A lysine on one helix of the target, an HxlR family transcriptional regulator from Alkalibaculum bacchi, meets all three binding loops (CDRs) of the starting nanobody. Every structure and outcome here is predicted, and none rests on a measurement.

Target: MKRMQSELQYGSNAGNRYDFKITQKVLAGKWKNILIWNIHLHKNIRFNKFKKFIPDITTKMLSQELKFLCDHDIVEKTIYNYVPPMVVYSLTERGKSLVPILVAMNQWGIHNKDILENKKES

Starting binder: EVQLLESGGGLVQPGGSLRLSCAASGRTFSIVSMAWFRQAPGKERELVSEIFSGGIKLYADSVKGRFTISRDNSKNTLYLQMNSLKPEDTAVYYCNADLSRRGKLYNYWGQGTLVTVSS

The two are predicted to dock like this:
Amino acid sequence: MKRMQSELQYGSNAGNRYDFKITQKVLAGKWKNILIWNIHLHKNIRFNKFKKFIPDITTKMLSQELKFLCDHDIVEKTIYNYVPPMVVYSLTERGKSLVPILVAMNQWGIHNKDILENKKES
Amino acid sequence: EVQLLESGGGLVQPGGSLRLSCAASGRTFSIVSMAWFRQAPGKERELVSEIFSGGIKLYADSVKGRFTISRDNSKNTLYLQMNSLKPEDTAVYYCNADLSRRGKLYNYWGQGTLVTVSS
């Protein structure tokens, strides 16, 4: 077995980073995971319903994060021609492919919640 | 198009069991996932369980340990085994499928089947 060389080839190609960077960028920040998760859970969700499920997000931040996810083909915005018009957000196929990853992240978070949380907060 | 038809709902006493079925028919895309949702009167629709084409299963916390999702690929049929039923499980249960075609995700709903848990 080559001792360090095959592992250093993964690491010595240090300019050849693993593609974790792309996933981290798409899921970066406080809100992207939560938004993708909620769109998945409700399949199609109207803009005005997001604050019902994510009460801490501001309208400005919600709009910015949804625009990011739409611009990167993770989320799709659809406008239905009702009176008044209905704007609905859903996952693209690319966005749906992230859901198993979010499932694992969520399950890990739930299992570690009591160890990591400071319960003096309200 | 794809049609989803649920069956197996009914009236059951607390602690009882039901098995829901969802038969998929029509032309099929590539199946990405199939799921059960439910909606109780006056409440928002919620995801109950989902099974992904890769075999990963998701359960809502309220049903973990009581409900089991499964799929029979040969019959194109989704199942939900519901044990230890509670009055809180009373809802219309909907089958849902996410299908892929040419990089686009399509979502289909069944008509729903009523489950009533009451003494």
């Amino acid at each position: 077995m080559k001792r360090m060389q095959s592992e250093l080839q993964y690491g010595s190609n240090a300019g050849n980073r693993y593609d974790f960077k792309i996933t981290q960028k798409v899921l970066a920040g406080k809100w992207k995971n939560i938004l993708i998760w909620n769109i998945h859970l409700h399949k199609n969700i109207r803009f005005n319903k997001f604050k019902k499920f994510i009460p801490d997000i501001t309208t400005k931040m919600l709009s910015q994060e949804l625009k990011f996810l739409c611009d990167h083909d993770i989320v799709e915005k659809t406008i239905y021609n009702y009176v008044p018009p209905m704007v609905v957000y859903s996952l693209t196929e690319r966005g749906k492919s992230l859901v198993p990853i979010l499932v694992a992240m969520n399950q890990w978070g739930i299992h570690n919640k009591d160890i990591l949380e400071n319960k003096k907060e309200s | 198009e794809v049609q989803l038809l649920e069956s197996g709902g009914g009236l059951v006493q607390p602690g009882g069991s039901l098995r829901l079925s969802c038969a998929a028919s029509g032309r099929t895309f590539s199946i990405v996932s199939m799921a059960w949702f439910r909606q109780a009167p006056g409440k928002e629709r919620e995801l109950v369980s989902e099974i992904f084409s890769g075999g990963i299963k998701l359960y809502a916390d309220s049903v973990k340990g009581r409900f089991t999702i499964s799929r029979d690929n040969s019959k194109n049929t989704l199942y939900l085994q519901m044990n230890s039923l509670k009055p809180e499980d009373t809802a219309v249960y909907y089958c849902n499928a996410d299908l892929s075609r040419r990089g686009k995700l399509y979502n289909y709903w069944g008509q729903g089947t009523l489950v009533t848990v009451s003494s």

Numbering runs sequentially along each chain, without an antibody scheme. The lysine is target K96, and it and target K43 both form salt bridges with binder E50 and D98. Nearby, target W37, V99, P100 and V103 make a nonpolar surface. Each trial mutates the baseline, meaning the best binder so far.

Trial 1 makes I56V and K104R, and the variant is predicted to bind better. In CDR2, V56 keeps the contact with target P100 and adds V103. In CDR3, R104 trades a backbone hydrogen bond to target E93 for a salt bridge with E76. Either change could explain the gain, and both enter the baseline.

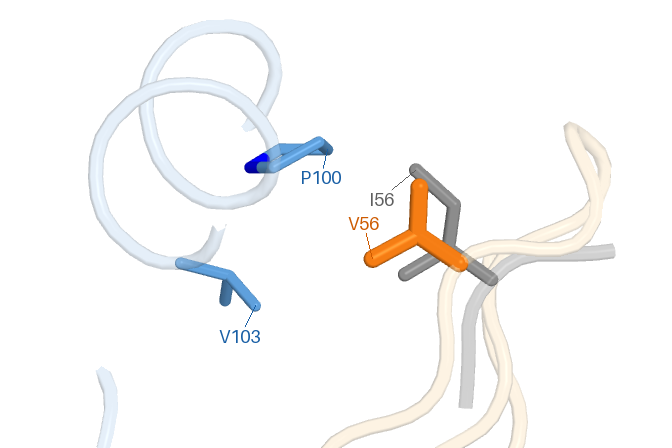
I56V beside target P100 and V103, with the old side chain gray, the new one orange and target residues blue. In every panel, a dashed line is a polar contact in that particular model; the text follows the consensus of the predictions, so the two can differ.

With V32S, trial 2, the binder appears in the model to bind about as tightly. V32 in CDR1 rests against target K96, which serine only grazes. Binder D98 also loses its packing against K96, while F52 gains contact with target H40, so the changes may cancel. The baseline keeps valine.

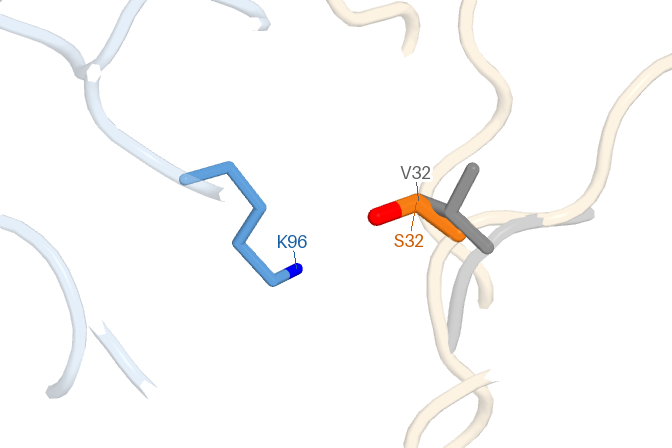
V32S beside target K96.

Trial 3 sets S33Q, G103A, L105F and N107Y against the baseline, and the computed outcome is strongly negative for binding. In the baseline, S33 and the G103 backbone hydrogen-bond to target K96 and E93 respectively, L105 lies against both, and N107 brushes target K43. Every replacement is larger, which suggests crowding, but no reliable pose emerges to check this.

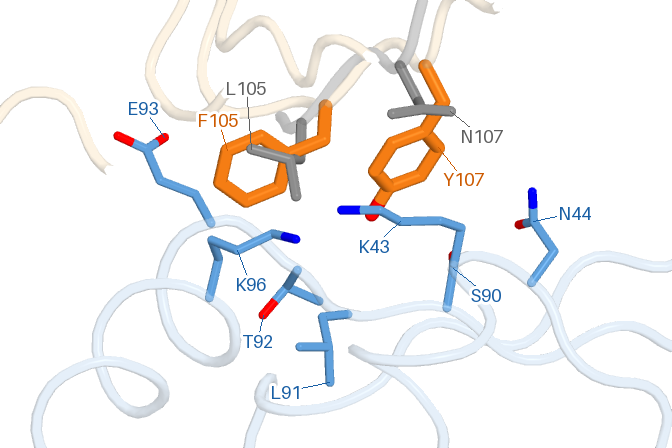
L105F and N107Y among target K43, L91, E93 and K96.

The F52S and N107K variant of trial 4 is predicted to bind far worse. It cannot be placed with confidence. Serine removes the CDR2 ring that covers target K96, V99 and P100, and lysine brings a like charge near target K43. Either could be costly.

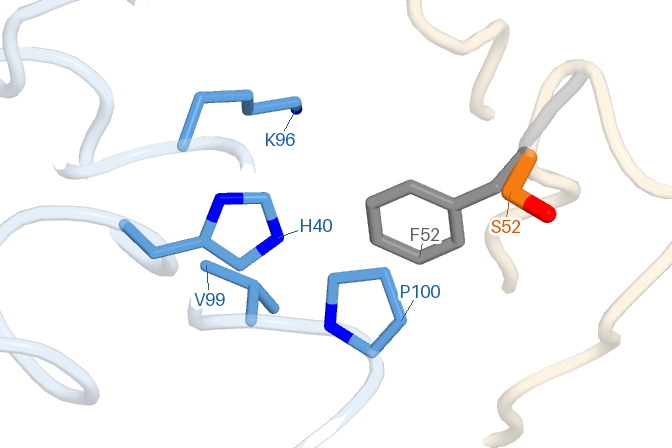
F52S laid onto the earlier pose, with target H40, K96, V99 and P100.

With S100G, trial 5, the binder is expected to hold the target more tightly. Serine's hydrogen bond to target E93 disappears, but binder G103 now bonds backbone to backbone with E93. Binder N96 also hydrogen-bonds to target K43, and L105 reaches target L91. Glycine's flexibility may let CDR3 settle more closely, repaying the lost bond. S100G is carried forward.

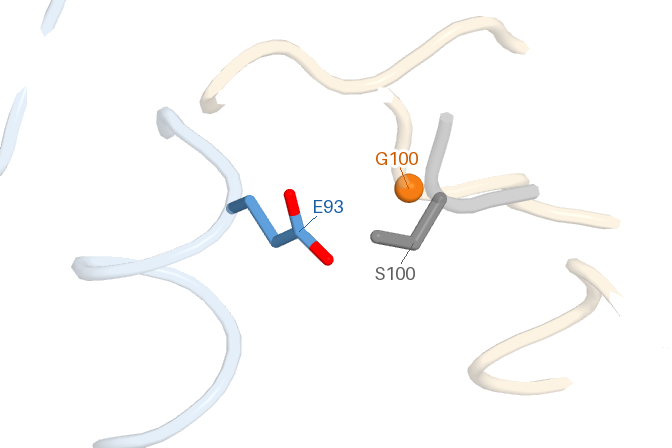
S100G beside target E93.

For F52W, L58Q, D98N and R101K, trial 6, the computed effect on binding is sharply negative. With no dependable pose, we reason from the baseline. D98N removes the charge paired with target K43 and K96, L58Q puts a polar group against target W37 and V103, and F52W enlarges an already packed ring. R101 scarcely meets target E93. No single mutation can be blamed.

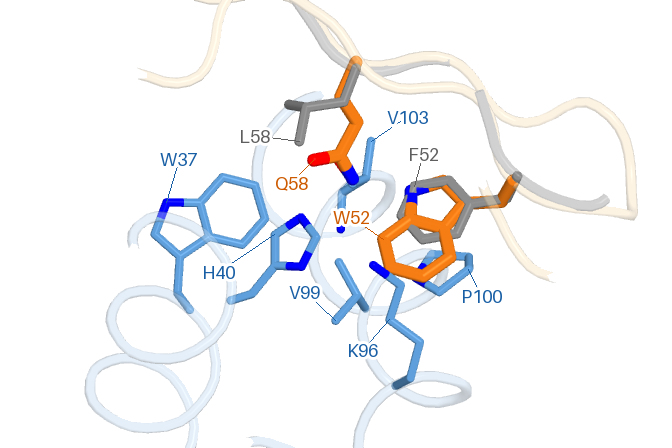
F52W and L58Q laid onto the earlier pose, with target W37, K96, V99, P100 and V103.

Trial 7 combines F52V, G100D, G103R and L105G, and the variant is predicted to bind much worse. Its placement is uncertain. Valine offers less surface than F52, and glycine removes the leucine lying across target L91, T92, E93 and K96. Binder D100 may also repel target E93, while R103 may disturb the backbone bonds there.

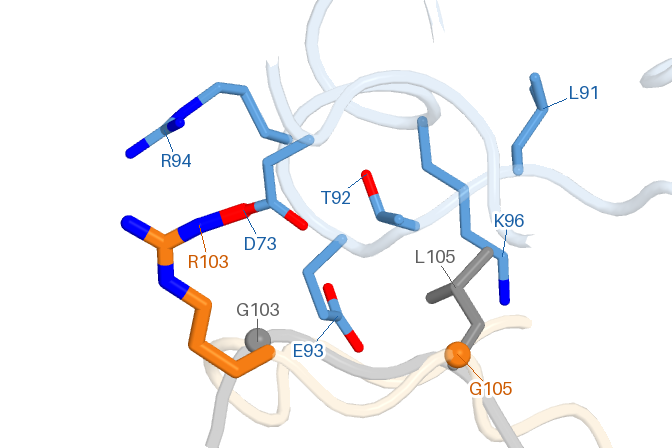
L105G and G103R among target L91, T92, E93 and K96.

With E50Y, trial 8, the modelled binder holds far less tightly. Glutamate in CDR2 hydrogen-bonds to target H40 and pairs with K43 and K96. Tyrosine finds hydrogen bonds to target K43 and the backbone of H40 and L41, but the pose shifts. Binder S33 and F52 lose their contacts with K96, and binder E44 switches from target K52 to R46. New hydrogen bonds apparently cannot make up for a compact, charged side chain here.

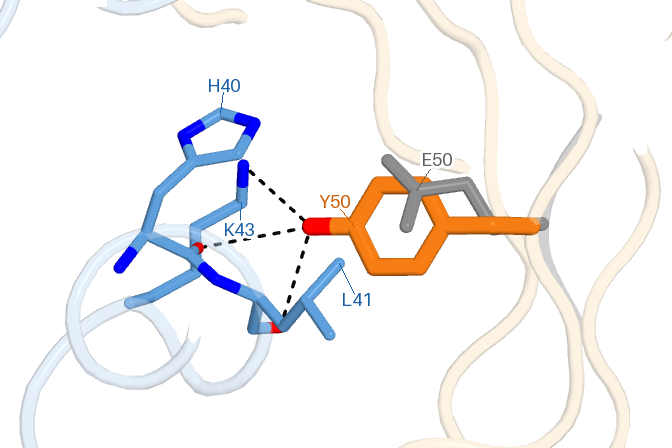
E50Y with target H40, L41 and K43, the old binder laid onto the new pose.

Trial 9 compares D98Y and G103D with the baseline, and the computed result is strongly negative for binding. No trustworthy pose is found. Tyrosine cannot keep the salt bridges to target K43 and K96, and aspartate puts an acid where the loop bonds to the acidic target E93. Both are plausible causes.

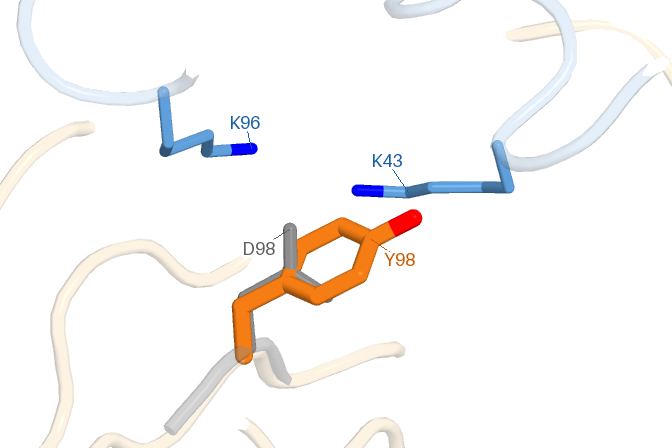
D98Y laid onto the earlier pose, with target K43 and K96.

The S33N variant, trial 10, is predicted to bind far worse. This lone CDR1 mutation leaves no reliable pose. Serine hydrogen-bonds to target K96, and although asparagine can also accept such a bond, it is bulkier. Size and geometry seem to matter as well as polarity.

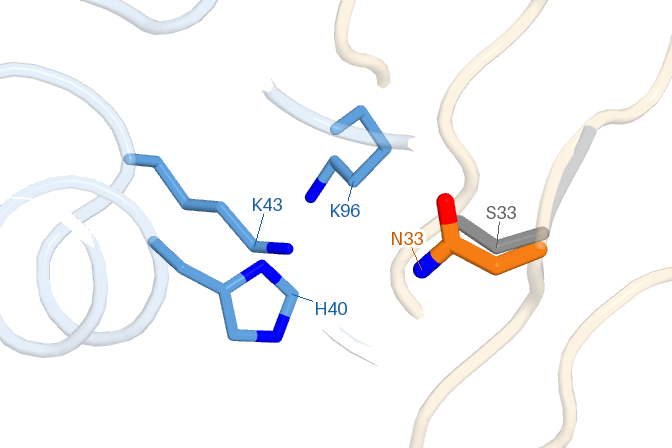
S33N beside target H40, K43 and K96.

With S33K, E50Q, R101E and R104L, trial 11, the binder is expected to bind much less tightly. The pose is unresolved, but charge offers a likely reading. S33K brings a positive group toward target K96 just as E50Q neutralizes one of its partners. R104L forfeits the salt bridge to target E76, and R101E sets an acid near target E93.

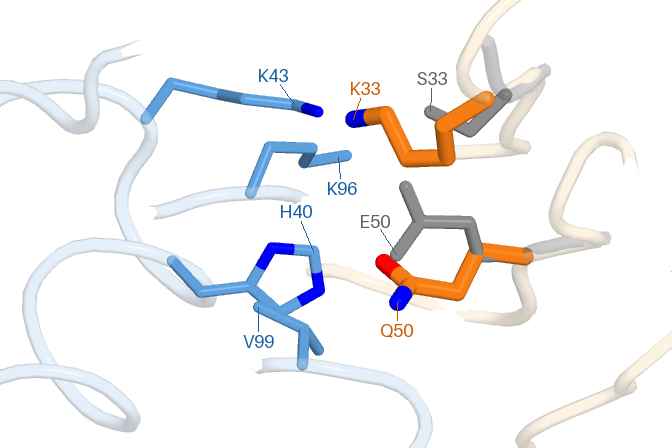
E50Q and S33K laid onto the earlier pose, with target H40, K43, K96 and V99.

For F52I and G100F, trial 12, the computed outcome is heavily negative for binding. No convincing pose is available. Isoleucine may cover target K96, V99 and P100 less well than a flat ring, and phenylalanine may crowd CDR3 beside target E93. The baseline is still that of trial 5.

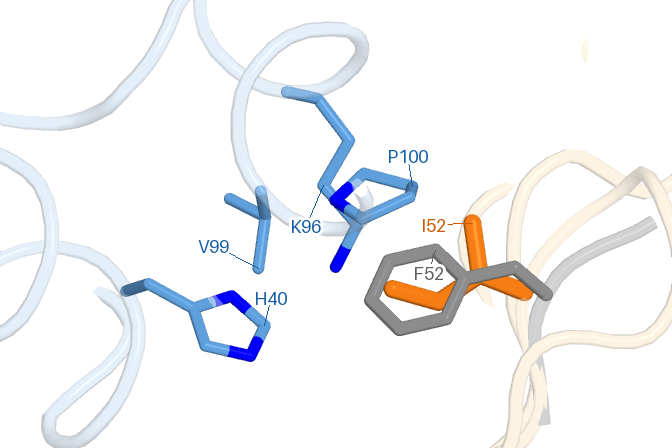
F52I laid onto the earlier pose, with target H40, K96, V99 and P100.

Trial 13 makes V32L and K57I, and the variant is predicted to bind better. L32 leans on target K96 as valine does. Binder K57 only skims target V103 and Q107, whereas I57 makes a backbone hydrogen bond to Q107. The gain comes although binder E50 loses its salt bridge to target K43 and L105 its packing against target E93. The two mutations cannot be judged separately, and both are kept.

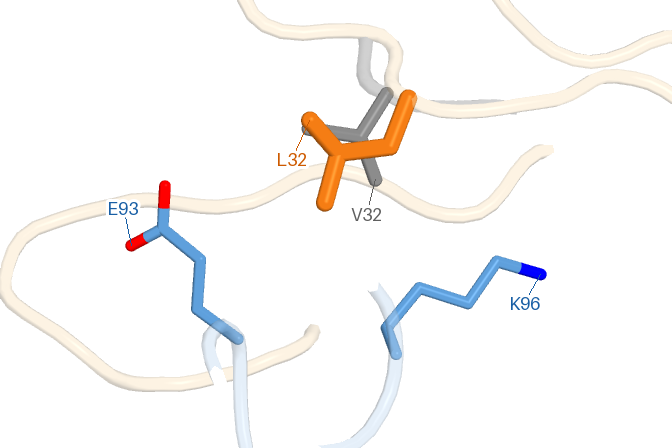
V32L beside target E93 and K96.

With F52I alone, trial 14, the binder appears in the model to bind less tightly. Phenylalanine now spans target K96, V99, P100 and V103, while isoleucine retains only V99. The hydrogen bonds from binder I57 and N96 also vanish, though E50 regains target K43. The ring's breadth seems to suit this helix face, and F52 stays.

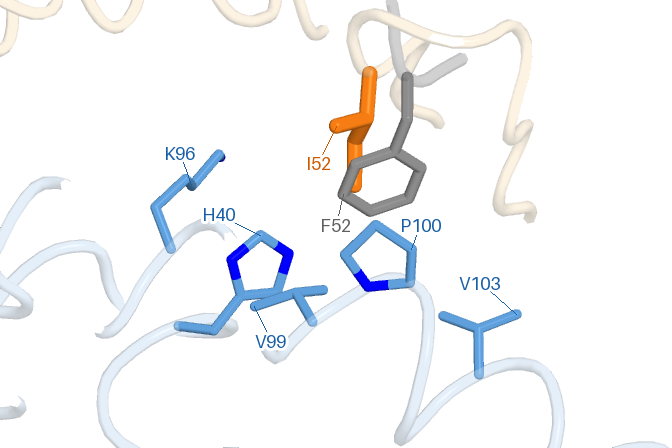
F52I among target H40, K96, V99, P100 and V103.

Trial 15 sets S30G, G54N, L58F and N107H against the baseline, and the computed outcome is positive for binding. Binder position 30 makes no steady contact either way, N54 just reaches target P100, and H107 takes over asparagine's contact with target K43. F58, like leucine, lies against target W37 and V103, and framework L47 now meets W37 too. Fuller packing around that tryptophan is a plausible cause, though nothing isolates it. All four mutations are kept.

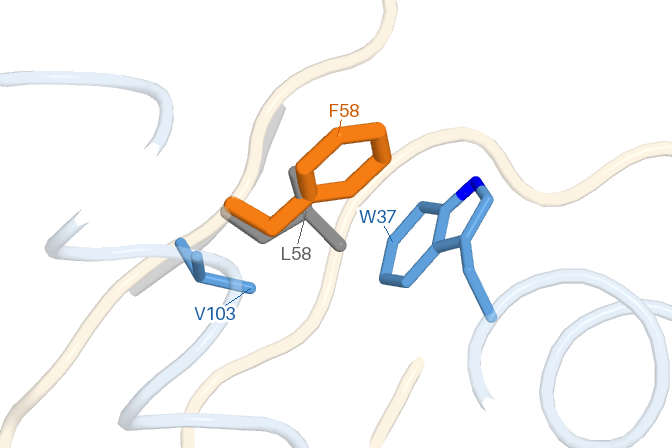
L58F beside target W37 and V103.

The G100L variant, trial 16, is predicted to bind worse. Leucine presses against target E93, which glycine hardly contacts, but binder G103 loses its backbone-to-backbone bond there. Binder N96 also loses its bond to target K43, and F52 its packing against target K96. As with serine, a side chain here seems to hinder the loop's fit, and glycine stays.

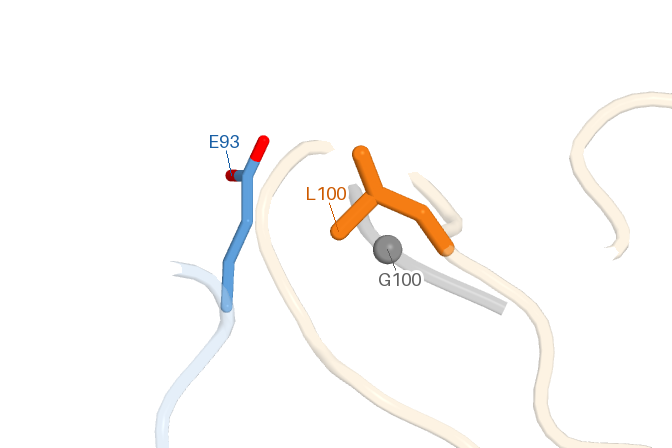
G100L beside target E93.

The best design is that of trial 15, predicted to bind far better than the start and with a confidently modelled interface. It carries S30G, V32L, G54N, I56V, K57I, L58F, S100G, K104R and N107H.

Final binder: EVQLLESGGGLVQPGGSLRLSCAASGRTFGILSMAWFRQAPGKERELVSEIFSNGVIFYADSVKGRFTISRDNSKNTLYLQMNSLKPEDTAVYYCNADLGRRGRLYHYWGQGTLVTVSS

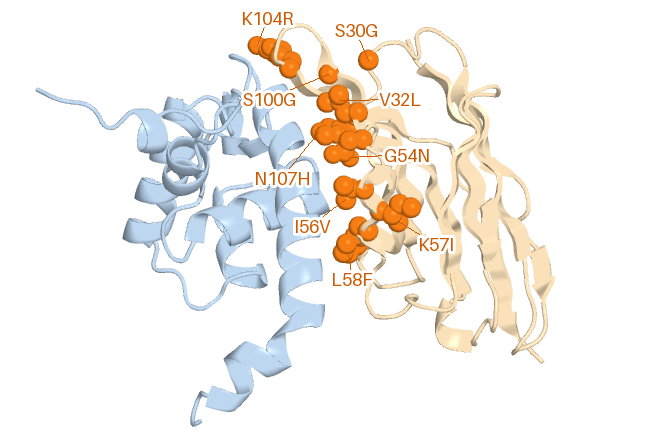
The final complex, with the target pale blue, the binder pale orange and side chains that differ from the start as orange spheres.

The predictions favor a binder that meets target K96 with a small S33 and acidic E50 and D98, the latter also pairing with target K43. They favor phenylalanine at binder position 52, with nonpolar residues at 56 and 58 extending the cover over target P100, V103 and W37. In CDR3 they favor glycine at 100, alongside G103 for backbone bonding to target E93, R104 for target E76 and L105 for packing. Single mutations support the choices at 33, 50, 52 and 100, while the rest rely on contacts and combined changes. They argue against enlarging 33 or 100, removing the ring at 52, or giving up the negative charges that face the target's lysines.